# Mutating a minibinder against a DUF4468 domain-containing protein

The target was a DUF4468 domain-containing protein.

Target sequence: MKLFLSIFLFLSLSNSPEIADIRKMYSSVVISEGNAKEFASKLANIENEDNKTLVAYKGASIVIMSRYKKEISEKSKNFKVGAKMIEFAVTSEPNNIEIRLIRLSIQEKAPKIVNYNKNKKEDKDFLLDHYKEQSGNLKAYIKNFMLQSKSFSTAEKQTIN

Starting minibinder: MTYEEFARELFNKLKSMDDEETLKKLDEVEEEVRNSDLSEEEKELALEVIEGFREFIENYSPN

Backbone model:
């Protein structure tokens, strides 16, 4: 009885995607609808009570998939759903640098009409202020994002090399 | 009329259209705005709203 319950709990926990794998896939989501669908599929079972970095990536996946809705009303509806999930993740863990990166990555490319652009300076400043505290693969990921982003000036990019 | 009021009214005209229909309609509305009796500030606002919808369609569509 107890061993069976322990095995069941272990198998349930092993169904969560690894953040490092999701992070790697995120770099490629804009290349094709196929990549965006695969990314969204890996996050399909993520819910608000799960790891907040994964919640933010799920929100981003919904925003990205809105591009492929046929009607403008469905594009708008899905954009708002994804944006609300990202905001929930930020509110839940405001000092999580990866969540701030995700929000900036969405807001910096969002057109004004969707009204999701108010945190760009805040999140940019957070990344600049906290980048050097990071280590390992996450630091490399953040560095690559900042160097490729138009939100950062040439002078700002020089401070992170 | 505010940016949000223009955007809501235009959205109501567009909401069931696909990308191609939307872009054609935006071209029509832009011409109407340019030829209208709106003030210069209202024209700028309406044109900014129209461009916002174009960006939503074009920047979020696969290439």
């Amino acid at each position: 009885m107890k061993l069976f319950l322990s095995i069941f709990l272990f198998l349930s926990l092993s169904n969560s995607p690894e953040i490092a794998d999701i992070r790697k896939m995120y770099s490629s989501v804009v290349i094709s609808e196929g990549n965006a669908k695969e990314f969204a599929s890996k996050l399909a079972n993520i819910e608000n009570e799960d790891n907040k970095t994964l919640v933010a990536y799920k929100g981003a996946s919904i925003v990205i998939m809105s591009r492929y809705k046929k009607e403008i009303s469905e594009k708008s509806k899905n954009f708002k759903v994804g944006a609300k999930m990202i905001e929930f993740a930020v509110t839940s863990e405001p000092n999580n640098i990866e969540i701030r990166l995700i929000r900036l990555s969405i807001q910096e490319k969002a057109p004004k009409i969707v009204n999701y652009n108010k945190n760009k300076k805040e999140d940019k400043d957070f990344l600049l202020d906290h980048y050097k505290e990071q280590s390992g693969n996450l630091k490399a990921y953040i560095k690559n994002f900042m160097l490729q982003s138009k939100s950062f000036s040439t002078a700002e990019k020089q401070t992170i090399n | 009329m505010t940016y949000e009021e223009f955007a809501r009214e235009l959205f109501n005209k567009l909401k069931s259209m696909d990308d191609e229909e939307t872009l054609k309609k935006l071209d029509e509305v832009e011409e109407e705005v340019r030829n209208s009796d709106l003030s210069e500030e209202e024209k700028e606002l309406a044109l900014e709203v129209i461009e916002g919808f174009r960006e939503f369609i074009e920047n979020y569509s696969p290439n």

All structures and effects on binding were computed rather than measured.

## L14->P and E48->Q

The first mutant, L14->P with E48->Q, was predicted to impair binding severely. In the starting design, L14 in helix 1 lay against target I72, and E48 in helix 3 formed a salt bridge with target K112. The mutant could not be placed reliably on the target. Proline may have distorted the helix, and glutamine lacks the charge for a salt bridge, but these effects were not separated. The starting design remained the template for further mutation.

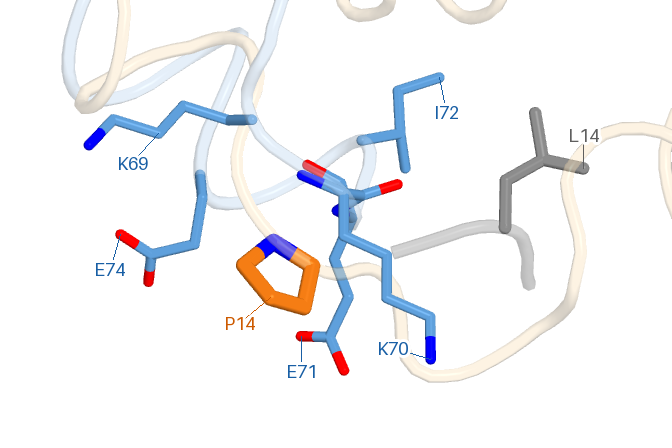
L14->P overlaid on the earlier pose near target K70, E71 and I72, with the old side chain gray, the new one orange and target residues blue. In every panel, a dashed line is a polar contact in that particular model; a bond that most other predictions lack is treated as absent in the text.

## F53->Y and F56->A

Predicted binding was essentially unchanged by F53->Y and F56->A, both in helix 3. F56 had spanned target I72, K75, S76, P111, I113 and V114, whereas alanine reached only P111. Position 53 kept target I113 but lost I72, which also exchanged binder L14 for T22 as a neighbor. The contacts did not explain why losing so much packing was tolerated, although one mutation may have offset the other. Neither was adopted here.

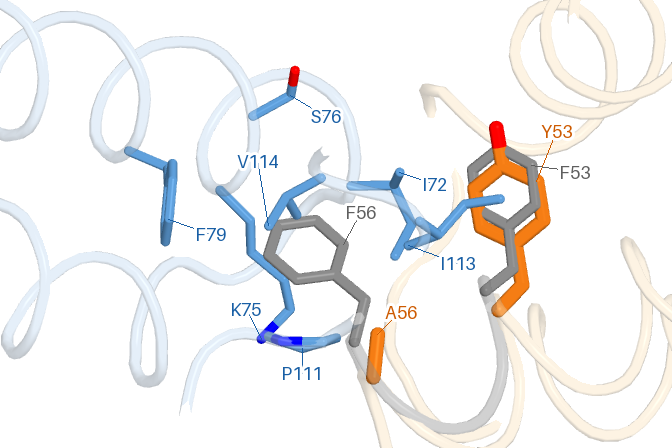
F56->A and F53->Y among target I72, K75, P111 and I113.

## F11->T

On its own, F11->T was predicted to impair binding greatly. The phenylalanine had extended from helix 1 to cover target I72, S73 and S76, and with threonine no dependable complex emerged. A short, branched side chain probably could not fill the ring's space, and it is also less suited to a helix. F11 stayed.

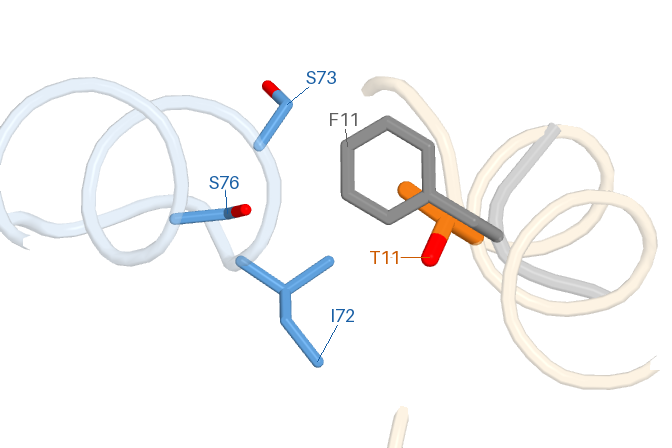
F11->T beside target I72, S73 and S76.

## K15->W and D19->N

Combining K15->W with D19->N impaired predicted binding. K15, in the loop after helix 1, had made backbone hydrogen bonds with target S73, while D19 in helix 2 had formed a salt bridge with target K75. The mutant's placement was uncertain. Losing the negative charge or crowding the loop with tryptophan could each have contributed, and the pair was dropped.

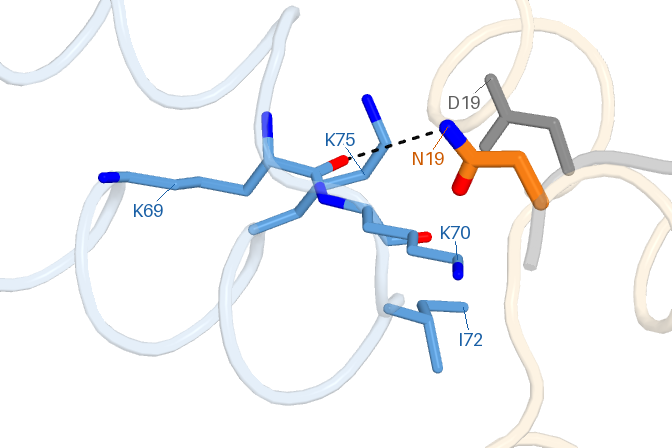
D19->N near target K70, I72 and K75.

## A7->K and Y60->W

A7->K together with Y60->W was predicted to improve binding. In helix 1, A7 had only grazed target I113; the longer lysine lay along that residue and hydrogen-bonded to its backbone, while binder Y3 lost contact with target K112 and I113.

In helix 3, W60 retained the tyrosine's packing with target R67, F79 and P111 and added V63, but gave up A110 and a backbone hydrogen bond to R67. Greater reach may have helped at either position. Both mutations entered the template.

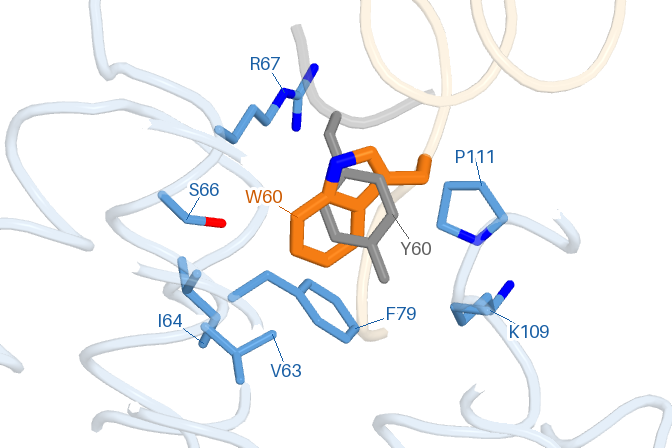
Y60->W among target V63, R67, F79 and P111.

## L14->D and P62->K

A large impairment of binding was predicted for L14->D with P62->K. L14 had rested on target I72, whereas P62, in the binder's tail, lay at the edge of contact with target K109. No trustworthy arrangement was found for the mutant. Placing a carboxylate beside a hydrophobic isoleucine was a plausible cost, as was bringing one lysine near another. The template was unchanged.

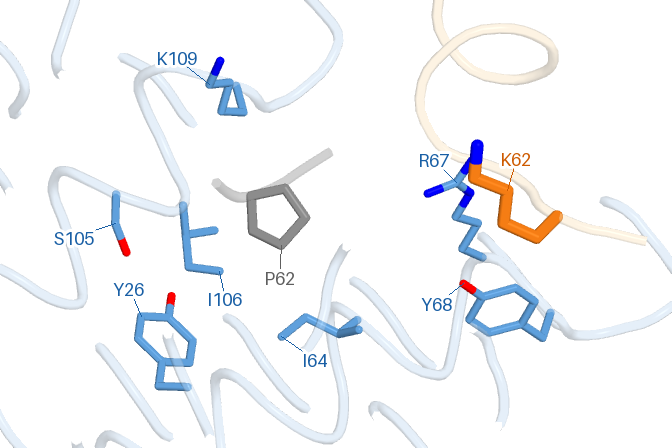
P62->K overlaid on the earlier pose near target R67, Y68 and K109.

## F53->Q

The single mutation F53->Q sharply impaired predicted binding and was discarded. Phenylalanine had bridged target I72 and I113, but glutamine met only I113. Binder L14 also lost target I72, and binder I57 lost target K75. A flexible polar amide was probably a poor substitute for an aromatic ring between these isoleucines, and may have loosened the surrounding packing.

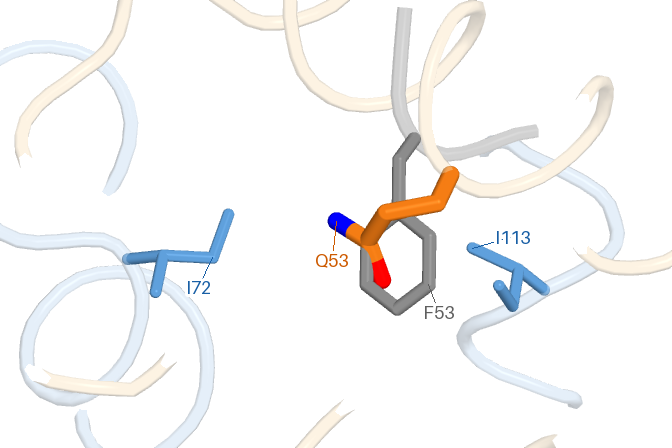
F53->Q beside target I72 and I113.

## M17->Q and F53->L

The mutant carrying M17->Q and F53->L was predicted to impair binding heavily, so it was set aside. Loop residue M17 had shared a backbone hydrogen bond with target I72, and F53 had contacted target I72 and I113. The new complex was too uncertain to interpret. Leucine's hydrophobicity may not have replaced the shape of a ring, though the loop mutation could also have been responsible.

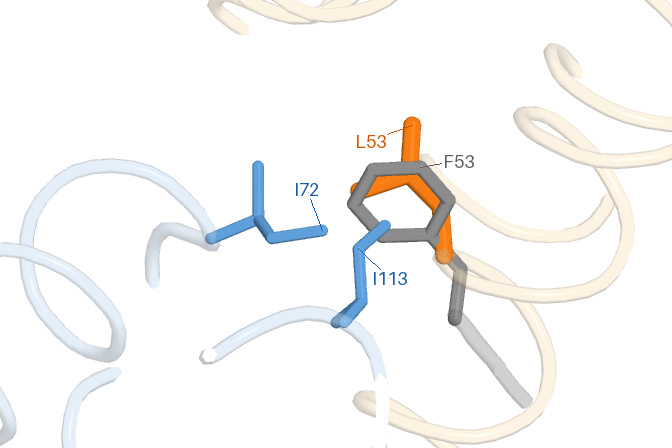
F53->L with target I72 and I113.

## K15->E and D18->K

The charge reversals K15->E and D18->K were predicted to impair binding. Position 15 lost its hydrogen bonds to target S73, position 18 drew back from target K70, and binder M17 lost its bond to target I72. New hydrogen bonds, from binder D19 to target K70 and binder W60 to target S66, apparently did not compensate. Repulsion between the new lysine and target K70 may have shifted the loop. Neither reversal was kept.

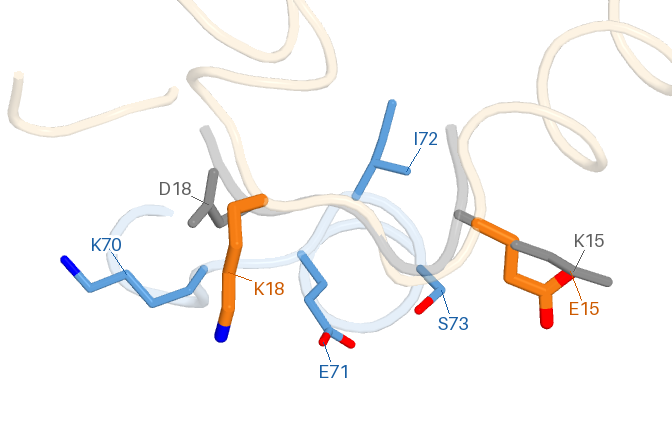
K15->E and D18->K along target K70, E71, I72 and S73.

## F53->Y

Tested alone, F53->Y improved predicted binding and joined the template. Tyrosine preserved the packing against target I72 and I113, and the new contacts appeared elsewhere: binder W60 and S61 hydrogen-bonded to target S66 and K75, respectively, and binder P62 met target R67. The added hydroxyl had no identified target partner, so it may have acted by adjusting how helix 3 sat.

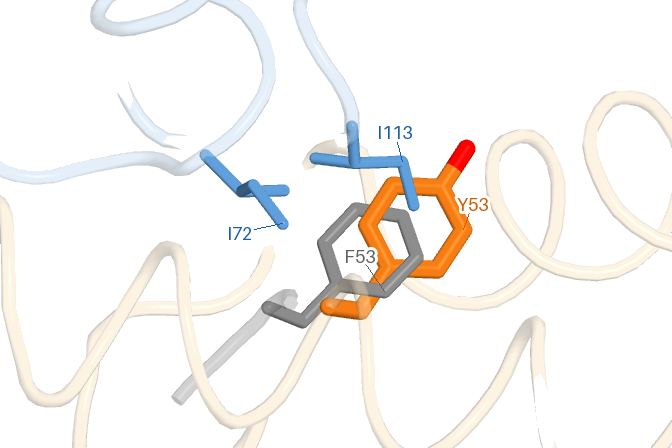
F53->Y next to target I72 and I113.

## F11->Y

The same chemical change in helix 1, F11->Y, was predicted to impair binding. The ring still met target I72 and S73 but no longer S76. Binder L14 and Y53 lost target I72 as binder T22 gained it, and binder W60 traded its bond to target S66 for contact with A110. This site seemed to have little room for a hydroxyl, and phenylalanine was retained.

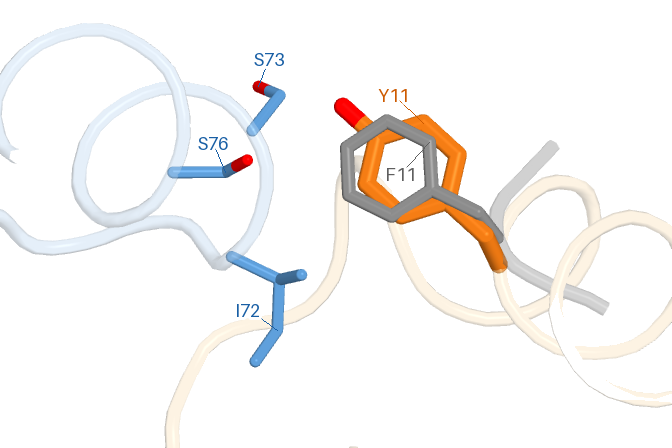
F11->Y facing target I72, S73 and S76.

## M17->K and F56->N

With M17->K and F56->N, predicted binding was severely impaired. M17 had bonded to the backbone of target I72, while F56 had covered the largely hydrophobic surface where target I72 approached P111, I113 and V114. The mutant found no well-defined position and was rejected. Burying an amide without hydrogen-bond partners may cost more than leaving a gap with alanine, but the asparagine was not tested alone.

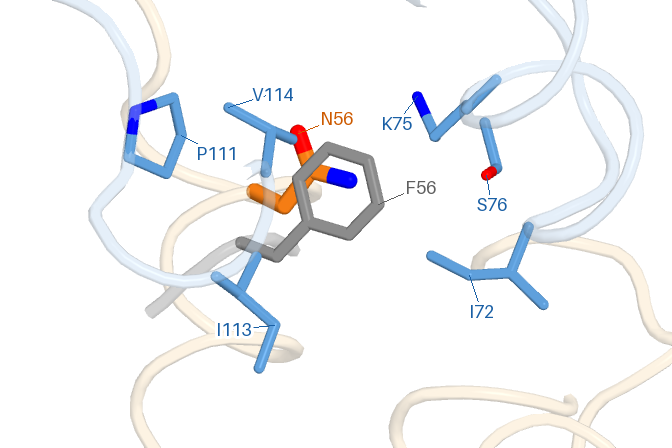
F56->N among target I72, P111, I113 and V114.

## S16->G and N59->T

Binding was predicted to improve with S16->G and N59->T, and both were carried forward. In the loop, S16 had brushed target E71, and glycine brushed S73 as well. In helix 3, N59 had lacked a lasting partner, while threonine lightly met target P111. Meanwhile, binder K15 lost its bonds to target S73, and binder I57 lost target K75. These contacts did not explain the gain, though glycine might have eased strain in the loop.

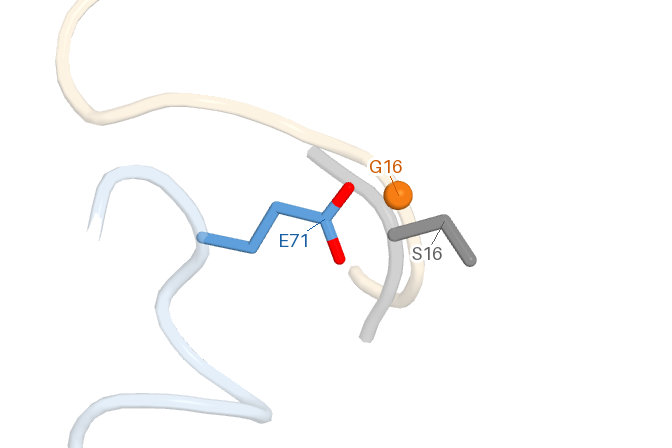
S16->G near target E71.

## E9->A

E9->A made no appreciable difference to predicted binding. Neither glutamate nor alanine at this helix 1 position had a persistent contact with the target, consistent with a site outside the interface. The template kept E9.

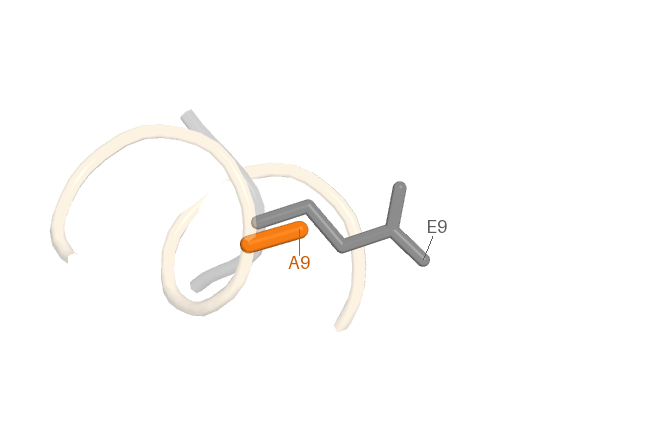
E9->A, with no target residue close enough to be drawn.

## M17->K and W60->Y

Pairing M17->K with W60->Y was predicted to impair binding. K17 recovered a backbone hydrogen bond to target I72 that M17 lacked in this template. Y60 kept much of the tryptophan's packing, but lost target K109 and the bonds to S66 and R67, bonding to K75 instead. Binder E55, S61 and P62 also lost interactions, although E55 and T59 gained others. The smaller ring may have seated this end of the binder less well, and the pair was not adopted.

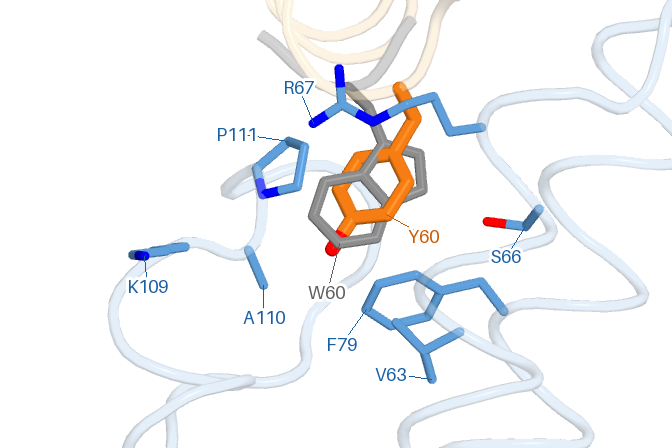
W60->Y among target V63, S66, R67 and F79.

## E55->D and S61->T

E55->D with S61->T greatly impaired predicted binding. E55 in helix 3 had hydrogen-bonded to the backbone of target K112, and S61 in the tail to target K75. Their replacements made only glancing contacts, and binder W60 lost its bond to target S66. Aspartate may have been too short, or threonine's extra methyl may have redirected the tail, since hydrogen bonds depend closely on geometry. The template stood.

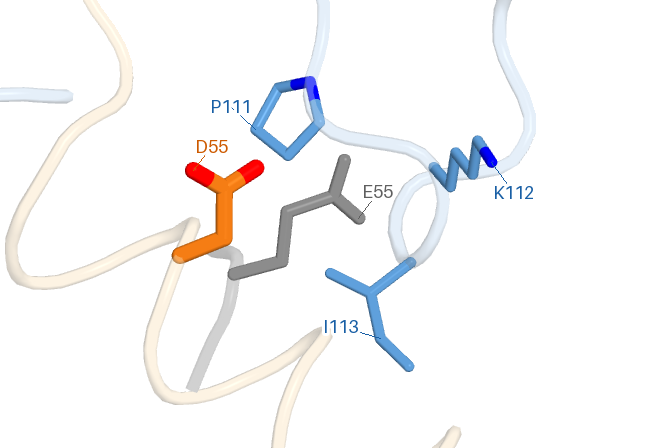
E55->D beside target P111, K112 and I113.

## T22->V and N35->S

T22->V and N35->S, both in helix 2, were predicted to improve binding and were kept. T22 had only skimmed target I72, whereas valine settled against it, and binder Y53 ceased to contact it. Position 35 had no regular target partner before or after. Exchanging a hydroxyl for a methyl beside isoleucine was the likelier source of the gain, although no mutant isolated it.

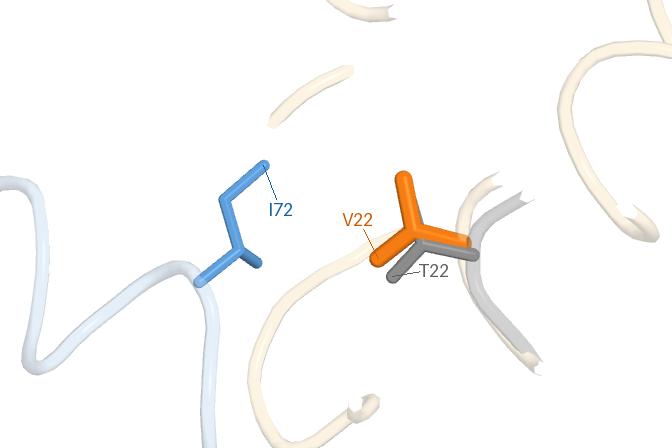
T22->V beside target I72.

## What this target wants from a binder

The best design carried A7->K, S16->G, T22->V, N35->S, F53->Y, N59->T and Y60->W. Its interface was modelled confidently, and its predicted binding was far better than that of the starting design.

Final sequence: MTYEEFKRELFNKLKGMDDEEVLKKLDEVEEEVRSSDLSEEEKELALEVIEGYREFIETWSPN

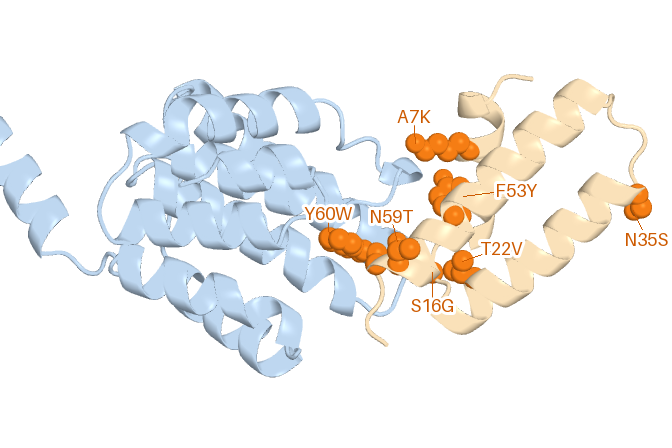
The final complex, with the target pale blue, the binder pale orange and side chains that differ from the start as orange spheres.

The predictions favored hydrophobic cover around target I72, supplied by binder F11, L14, V22, F56 and I57. Single mutations supported phenylalanine at binder position 11 and tyrosine at 53, beside target I113. Paired mutations pointed to tryptophan at 60, against target V63, R67, F79 and P111. Binder F56 made broad contact, although alanine was tolerated there alongside F53->Y.

Around this core, the favored design placed polar groups within reach of specific partners. Binder K7 and E55 bonded to the target backbone at I113 and K112, binder D19 and S61 engaged target K75, and the backbone of binder M17 paired with that of target I72.

The predictions argued against threonine or tyrosine at binder position 11 and glutamine at 53. Less certainly, because the mutations came in pairs, they disfavored proline or aspartate at 14, leucine at 53, asparagine at 56, charge reversals in the first loop, loss of the charge at 19, and even conservative changes at 55 and 61.